# Substitutions in an antibody Fv against the XerC core-binding domain

The target is the core-binding (CB) domain of the tyrosine recombinase XerC from Lactobacillus delbrueckii subsp. bulgaricus.

Target sequence: MTLEEQFLSYLKNERSYSPKTVLAYQKDLAAAKKFWQENGGFPGWDQISRRDLEIYLLATGQKLASSTLSRKLSSLKSFYRFLT

Starting Fv, with its heavy (H:) and light (L:) chains each numbered sequentially: VH: EVQLVESGGGLVQPGGSLRLSCAASGFTVKSSYMNWVRQAPGKGLEWVGEIYLFPLKPTTHYAESVKGRFTISRDDSKNSLYLQMNSLKTEDTAVYYCARSNESKVGDPAGGKLPDPWGQGTTVTVSS VL: DIVMTQTPLSLSVTPGQPASISCKSSQSLLNLLGDNDLNWVLQKPGQSPQRLIYEASNRVSGVPDRFSGSGSGTDFTLKISRVEAEDVGVYYCMQSLIYRTFGQGTKLEIK

Predicted complex (target, then binder):
């Protein structure tokens, strides 16, 4: 079971997030992973630091509407806290 | 045991060049957040620049005072960090330290609370 | 660049007495995850610098509990509850939010 699957299961089963919210978070994690894959590679979530997340969010924020960026911040912040 | 050892300091004339080395042992430089910090005689600490892997792409940043003149690099096969200093000025006279910034990672959440390793420093004197 | 301003720049303390050092940043040091990227660094005479406090208030492993950090956003304080002779040196605050910037340093002396 991947770290993403563990987190999404946690959100659904222990935090009772809606299926729509869980899906949005899943898509946000996939987008972050894709960004790193295209910008030097993805070393696995266990090697991602707080600074790596902040760099992604800042780079992505230059291209996105503020509401979309706010959701990405929420999902990635929640995932980082779950993992640490 | 984690160690950092700087070398390559010396006397150089204004406009000259010098390359500092920082040999690391006990950890891998490639996967670390590495910094150069300097201290002019009788003065405080001044950050010079950093190199880190984002996540697998080398990324560098520099203080404005050295941008365009200094270059940080690493040699992963030698587990070493370098500072190439060009167009040196008298204001660049300092003891130069290399240091690792400990960071919390998912796989090592306690890493951020360990002591940062610093080298002993190497002295650069820029004088005519 | 983020400017870090320390006060006082020099401090002379009787052994056993408390000491307090203030650090102000030109902008908030709260990161996207809600932590303050503020560090306290000590350089003892003739030694390389050593980090004492990270994230404004967390002691690095091995740092005595008489050292404590506090503050948030732009205003931070380092306190030493009872100064000892081994505490002499220069104390720097350092932001690590956008690259790194040191304050001017505060020299702590025993009188």
């Amino acid at each position: 079971m991947t770290l993403e699957e563990q987190f999404l299961s946690y959100l659904k089963n222990e935090r009772s997030y809606s299926p729509k919210t869980v899906l949005a978070y899943q898509k946000d994690l996939a987008a972050a992973k894709k960004f790193w894959q295209e910008n030097g590679g993805f070393p696995g979530w266990d090697q991602i630091s707080r600074r790596d997340l902040e760099i992604y969010l800042l780079a992505t924020g230059q291209k996105l509407a503020s509401s979309t960026l706010s959701r990405k911040l929420s999902s990635l912040k929640s995932f980082y806290r779950f993992l640490t | 045991e984690v160690q950092l050892v700087e070398s390559g300091g010396g006397l150089v004339q204004p406009g000259g060049s010098l390359r500092l080395s920082c040999a690391a042992s006990g950890f891998t430089v490639k996967s670390s957040y590495m910094n150069w910090v300097r201290q002019a005689p009788g003065k405080g600490l001044e950050w010079v620049g950093e190199i880190y892997l984002f996540p697998l792409k080398p990324t560098t940043h520099y203080a404005e005072s050295v941008k365009g003149r200094f270059t940080i690099s690493r040699d992963d096969s030698k587990n070493s960090l370098y500072l190439q200093m060009n167009s040196l000025k008298t204001e660049d006279t300092a003891v130069y330290y290399c240091a690792r910034s400990n960071e919390s990672k998912v796989g090592d959440p306690a890493g951020g609370k360990l002591p940062d390793p610093w080298g002993q420093g190497t002295t650069v004197t820029v004088s005519s | 660049d983020i400017v870090m301003t320390q006060t006082p720049l020099s401090l002379s303390v009787t052994p056993g007495q408390p000491a307090s050092i203030s650090c102000k940043s030109s902008q908030s040091l709260l990161n996207l995850l809600g932590d303050n990227d503020l560090n306290w660094v000590l350089q003892k005479p003739g030694q390389s610098p050593q980090r004492l406090i990270y994230e404004a208030s967390n002691r690095v492993s091995g740092v005595p509990d008489r050292f404590s950090g506090s503050g948030s956003g732009t205003d931070f304080t380092l306190k030493i509850s009872r100064v000892e002779a081994e505490d002499v040196g220069v104390y720097y605050c350092m932001q690590s939010l956008i690259y790194r910037t040191f304050g001017q340093g505060t020299k702590l002396e025993i009188k």

All structures and binding effects described here are computed, and it would take experiments to confirm them.

## Round 1: H:S104A

Predicted affinity is essentially unchanged by H:S104A, so the starting design remains the baseline. The serine, in CDR-H3, only grazes target residues S49, R50 and Y80 (target residues carry no prefix). The alanine cannot be placed reliably, which leaves little to interpret.

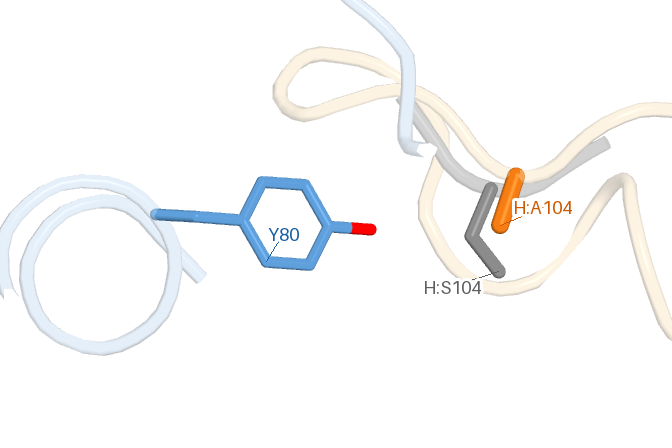
H:S104A beside Y80, with the old side chain in gray, the new one in orange and the target in blue. Dashes in these pictures mark polar contacts in a single prediction; the text counts only contacts that most of the models share.

## Round 2: L:D37Y

With L:D37Y in CDR-L1, the modelled interaction gets stronger, and this becomes the baseline. The aspartate forms a salt bridge with R50 but also sits near the like-charged E54, whereas the tyrosine just brushes R50 and R51. Elsewhere, H:S104 gains a backbone hydrogen bond with R50, and H:E50 loses its salt bridge to R51. The benefit may come from this wider rearrangement more than from the ring itself.

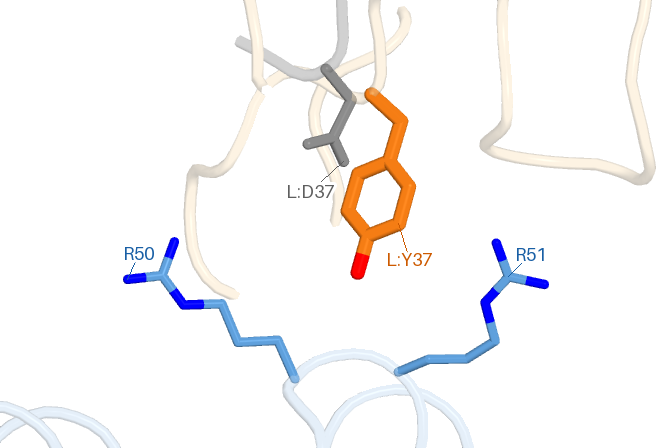
L:D37Y with target residues R50 and R51.

## Round 3: H:P55G

H:P55G makes the design less likely to bind, by the model, and is dropped. This CDR-H2 proline rests against W36, while glycine makes only glancing contact with W36 and N39. Its neighbour H:L56 also loses touch with G41. The proline ring probably supplies both a nonpolar surface and a restraint on the loop.

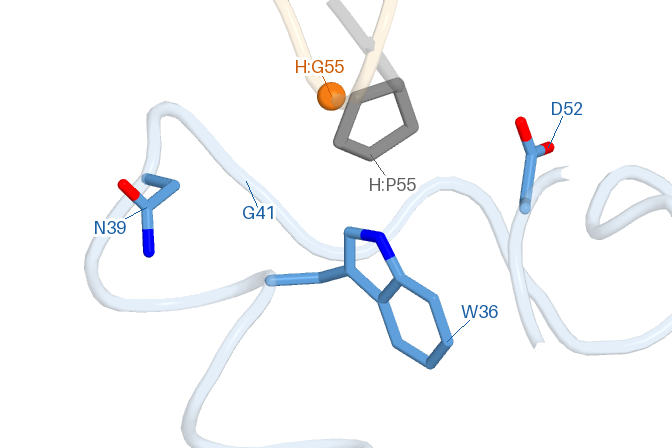
H:P55G among target residues W36, N39, G41 and D52.

## Round 4: L:N31Y

Predicted affinity decreases slightly with L:N31Y, so the asparagine stays. Either side chain at this CDR-L1 position lies against E54, and the larger ring finds no new partner. Other contacts shift both ways: H:E50 regains its salt bridge to R51, while H:S104 loses its packing against R50. None of this clearly accounts for the small loss.

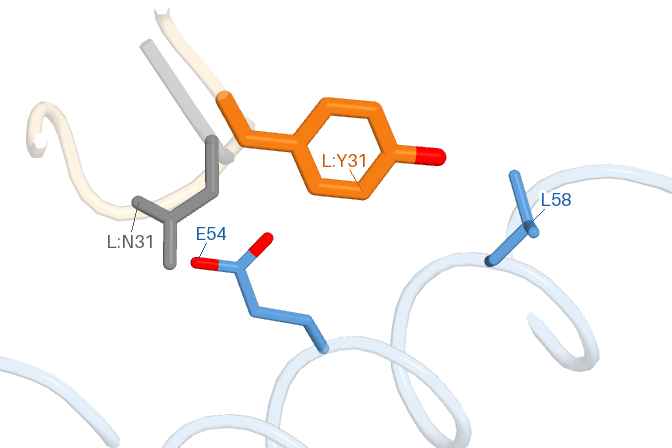
L:N31Y next to target residues E54 and L58.

## Round 5: H:V106L

H:V106L, in CDR-H3, strengthens the modelled interaction slightly and is carried forward. The valine makes a backbone hydrogen bond with I48 and sits among I48, L53, Y80 and L83. Leucine keeps that bond and most of those neighbours, trading L53 for W45, and the H:G107 backbone now bonds with that of D46. An extra carbon plausibly fills this hydrophobic pocket a little better.

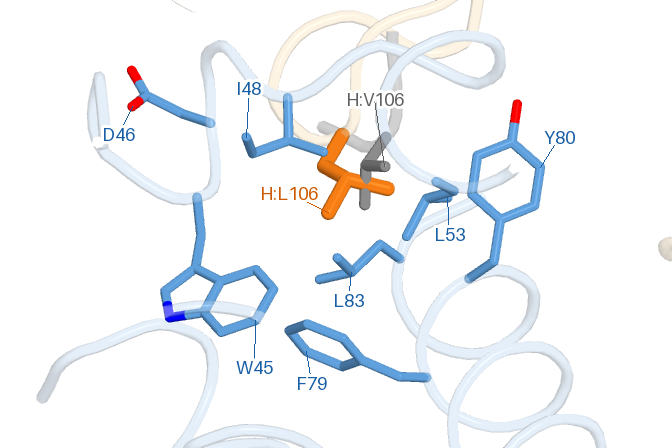
H:V106L surrounded by target residues W45, I48, L53, Y80 and L83.

## Round 6: H:F54Y

The modelled interaction gets weaker with H:F54Y, and the baseline stands. This CDR-H2 phenylalanine nestles against F35, W36, D52 and I55. Tyrosine keeps all of these and even adds a hydrogen bond to W36, so the contacts alone do not explain the loss. Possibly that bond fails to repay the cost of taking a hydroxyl out of water and into a largely nonpolar site.

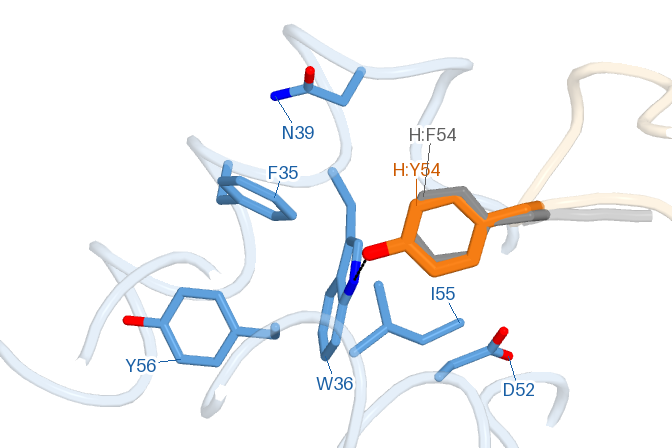
H:F54Y with target residues F35, W36, D52 and I55.

## Round 7: H:G107A

Predicted affinity increases with H:G107A, which joins the baseline. The glycine, in CDR-H3, offers a backbone hydrogen bond to D46; the alanine loses it but presses against D46 and Y80. Next door, H:L106 moves away from W45 and L83 to meet S49, R50 and L53. The methyl group seems to fill a small gap and reseat the loop.

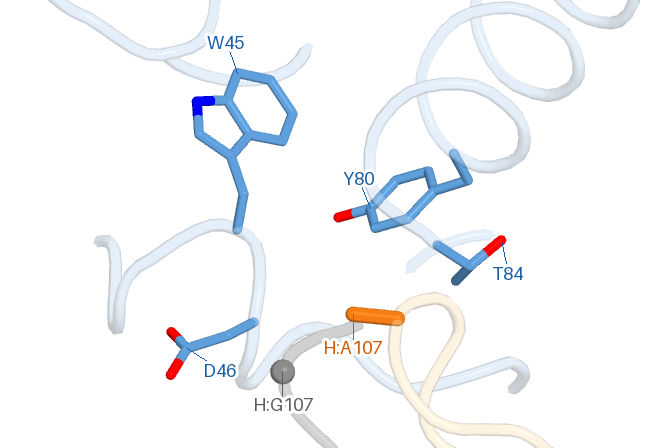
H:G107A near target residues W45, D46, Y80 and T84, with the old binder laid onto the new pose.

## Round 8: H:L56Q

By the model, H:L56Q leaves the Fv slightly less likely to bind, and it is not kept. The CDR-H2 leucine covers G41 and P43 and makes a backbone hydrogen bond with G40. Glutamine retains only the P43 contact, and H:F54 slips off F35. A polar amide is presumably a poorer match for this glycine- and proline-containing loop of the target.

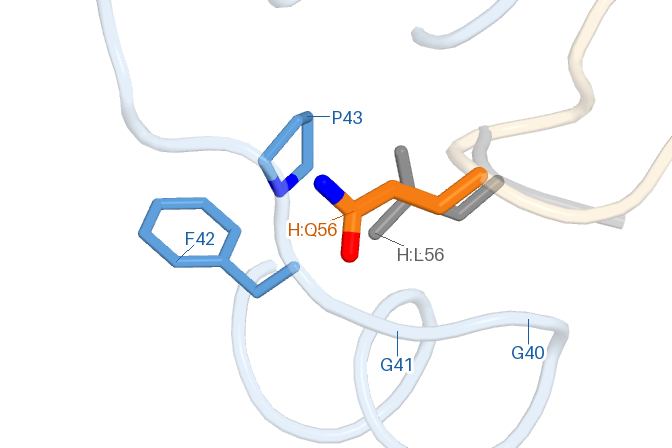
H:L56Q against target residues G40, G41, F42 and P43.

## Round 9: L:Y37D

L:Y37D restores the starting residue, and predicted affinity increases, so the baseline takes the aspartate back. By this stage the tyrosine hydrogen-bonds to E54. The aspartate gives that up and puts a negative charge near E54 again, without recovering its salt bridge to R50. These contacts do not explain the gain. Since round 2 favored the opposite swap, the preference here may depend on the intervening CDR-H3 substitutions.

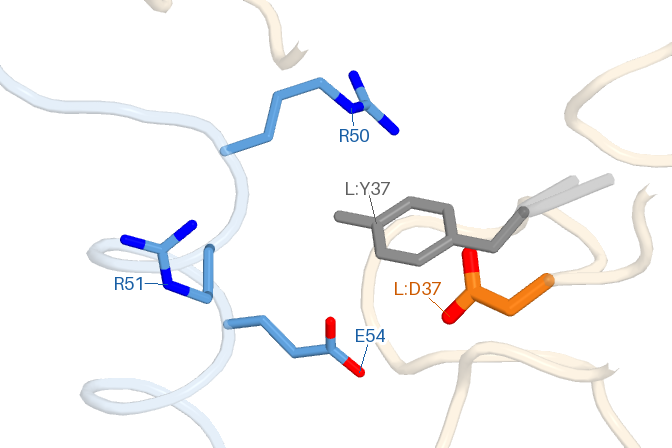
L:Y37D with target residues R50, R51 and E54.

## Round 10: H:L53W

H:L53W weakens the modelled interaction and is set aside. The leucine, in CDR-H2, hardly reaches R51 and D52, whereas tryptophan lies across W36, N39 and G40. At the same time H:F54 loses its hold on W36 and N39. The indole appears to compete with its neighbour for a surface that was already well covered.

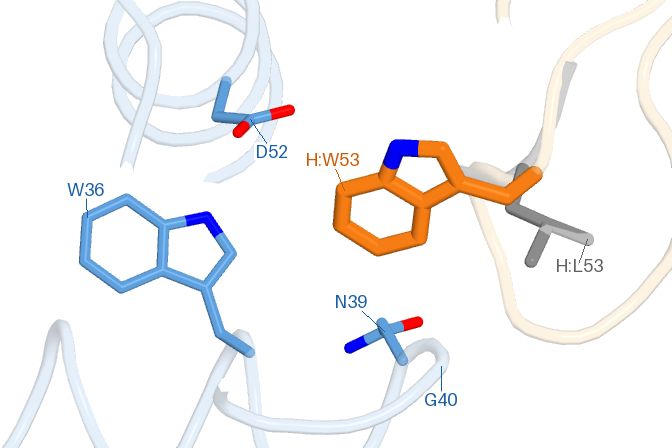
H:L53W near target residues W36, N39, G40 and D52, with the old binder superposed on the new pose.

## Round 11: H:F54W

With H:F54W, predicted affinity decreases, and the phenylalanine is retained. Tryptophan still touches F35, N39, D52 and I55 and adds a hydrogen bond to D52, but it loses W36. The backbone bond between H:K57 and G40 goes too. Taken with the tyrosine result, this suggests a site suited to a plain phenyl ring, where added size and polarity do not pay.

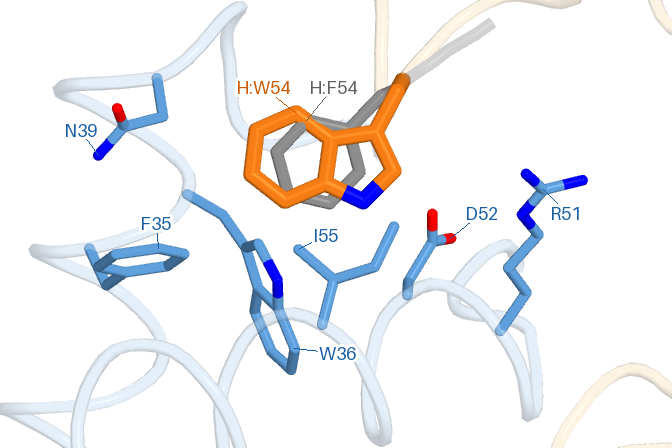
H:F54W among target residues F35, W36, N39, D52 and I55.

## Round 12: L:D37K

Reversing the charge with L:D37K leaves the design about as likely to bind, by the model, and the baseline keeps its aspartate. Lysine removes the like-charge pairing with E54 but finds no stable partner on the target, and L:E55 loses its salt bridge to R50. These effects may cancel, or charge at this position may simply matter little.

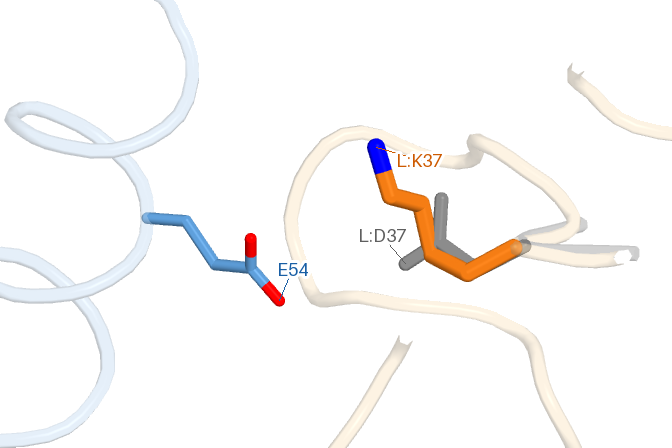
L:D37K beside target residue E54.

## Round 13: H:K57R

The modelled interaction holds roughly steady with H:K57R, which is not adopted. The CDR-H2 lysine leans on G40 and shares a backbone hydrogen bond with it. Arginine touches both N39 and G40, but neither it nor H:L56 keeps a backbone bond to G40. It looks like an even trade between similar side chains.

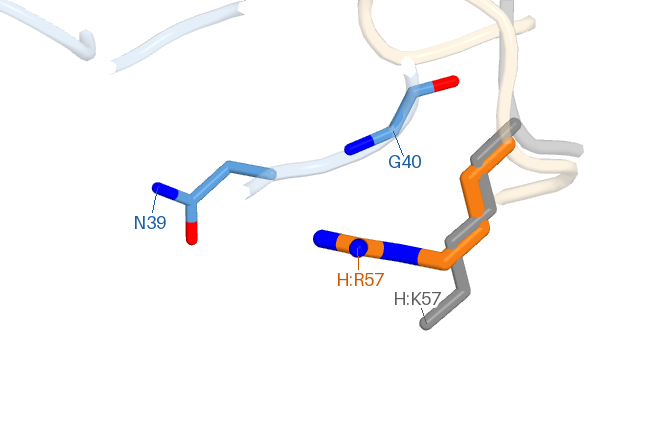
H:K57R with target residues N39 and G40.

## Round 14: L:E55D

L:E55D, in CDR-L2, makes no appreciable difference to predicted affinity, so the glutamate stays. Both acids form a salt bridge with R50. The long, flexible arginine can probably reach a carboxylate at either length.

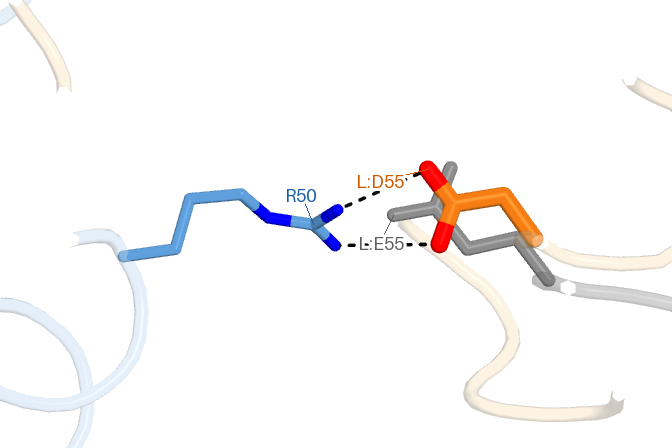
L:E55D next to target residue R50.

## Round 15: H:L106G

The modelled interaction gets far weaker with H:L106G, and the substitution is rejected. Glycine preserves the backbone hydrogen bond with I48 but loses all the leucine's packing against I48, S49, R50, L53 and Y80. The damage spreads along CDR-H3: H:S104 loses its backbone bond with R50, H:K105 its packing against Q47, and H:A107 its contact with D46. The leucine side chain most likely anchors the whole loop.

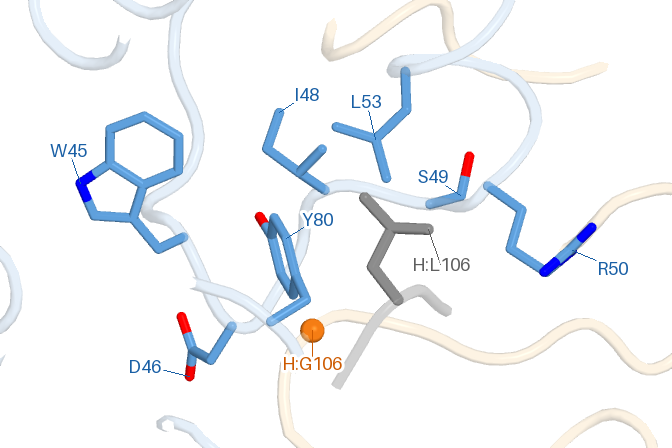
H:L106G with target residues I48, S49, R50, L53 and Y80.

## Round 16: H:S104A

On the current baseline, H:S104A makes the Fv more likely to bind, by the model, and it is kept. The serine holds R50 through a backbone hydrogen bond; alanine preserves this and also fits snugly against the arginine. In round 1, where the same substitution was neutral, that bond was absent from the baseline. A nonpolar side chain may help only once the loop is seated against R50.

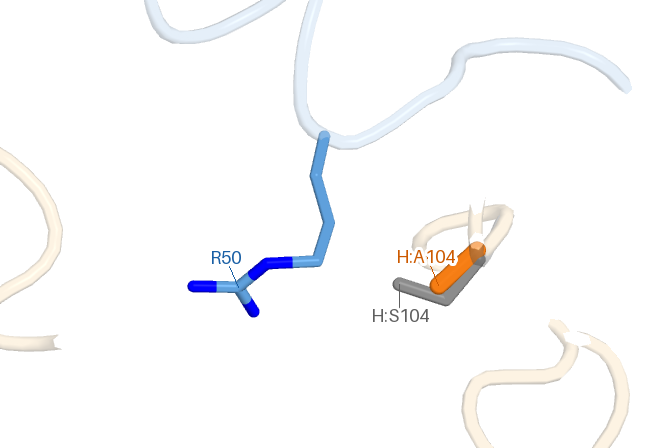
H:S104A beside target residue R50.

## Round 17: H:A107E

Predicted affinity decreases sharply with H:A107E, leaving the baseline as it is. Glutamate touches D46 and Y80 just as alanine does, so the partners have not changed. The likely trouble is a longer side chain in a tight space, with its carboxylate brought close to that of D46.

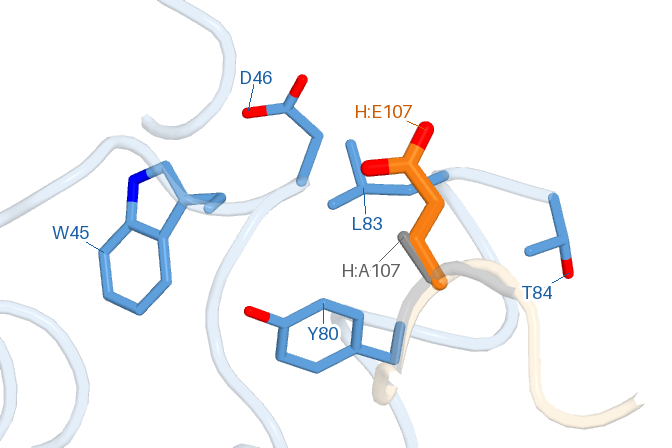
H:A107E among target residues W45, D46, Y80, L83 and T84.

## Round 18: H:A107K

H:A107K also weakens the modelled interaction, and the alanine stays. Lysine contacts the same D46 and Y80 but forms no salt bridge with D46. Because both charges do harm, bulk or the burial of a charge is probably the shared problem, with repulsion from D46 adding to the larger penalty for glutamate.

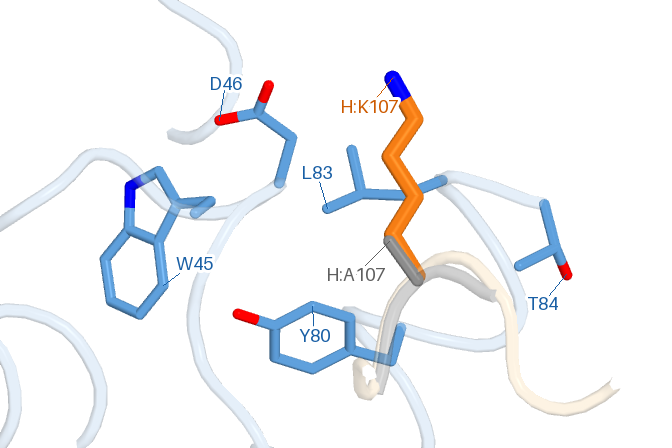
H:A107K among target residues W45, D46, Y80, L83 and T84.

## The final design: H:S104A + H:V106L + H:G107A

The best design is the baseline set in round 16. Its substitutions all lie in CDR-H3, since the light chain has returned to its starting sequence. By the model it is far more likely to bind than the starting Fv, although confidence in the predicted interface is only moderate.

Final sequence: VH: EVQLVESGGGLVQPGGSLRLSCAASGFTVKSSYMNWVRQAPGKGLEWVGEIYLFPLKPTTHYAESVKGRFTISRDDSKNSLYLQMNSLKTEDTAVYYCARSNEAKLADPAGGKLPDPWGQGTTVTVSS VL: DIVMTQTPLSLSVTPGQPASISCKSSQSLLNLLGDNDLNWVLQKPGQSPQRLIYEASNRVSGVPDRFSGSGSGTDFTLKISRVEAEDVGVYYCMQSLIYRTFGQGTKLEIK

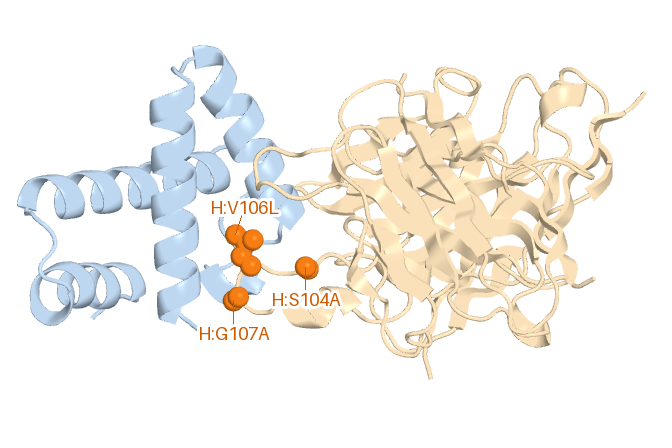
The whole final complex, with the target in pale blue, the binder in pale orange and the side chains of H:S104A + H:V106L + H:G107A as orange spheres.

## What this target wants from a binder

Above all, the predictions favor a hydrophobic anchor in CDR-H3 with small nonpolar residues close by. H:L106 sits among I48, L53 and Y80, with H:A104 against R50 and H:A107 against D46 and Y80, while backbone hydrogen bonds to I48 and R50 hold the loop in register. Removing the anchor's side chain or putting glutamate at H:107 gives the largest predicted losses, and lysine at H:107 is also disfavored.

In CDR-H2, the model prefers H:F54 on the surface formed by F35, W36 and I55, a rigid H:P55 against W36 and, more mildly, a nonpolar H:L56 over G41 and P43. Larger, hydrogen-bonding aromatics at H:54 lower predicted affinity, as does tryptophan at H:53.

The charged periphery appears more forgiving. L:D35 and L:E55 pair with R50, and either acid serves at L:55, just as either lysine or arginine serves at H:57. The preference at L:37 and the benefit of H:A104 both vary with the baseline, so such positions are worth retesting after the interface shifts. Overall, the predictions favor close nonpolar fit over extra hydrogen bonds or added bulk.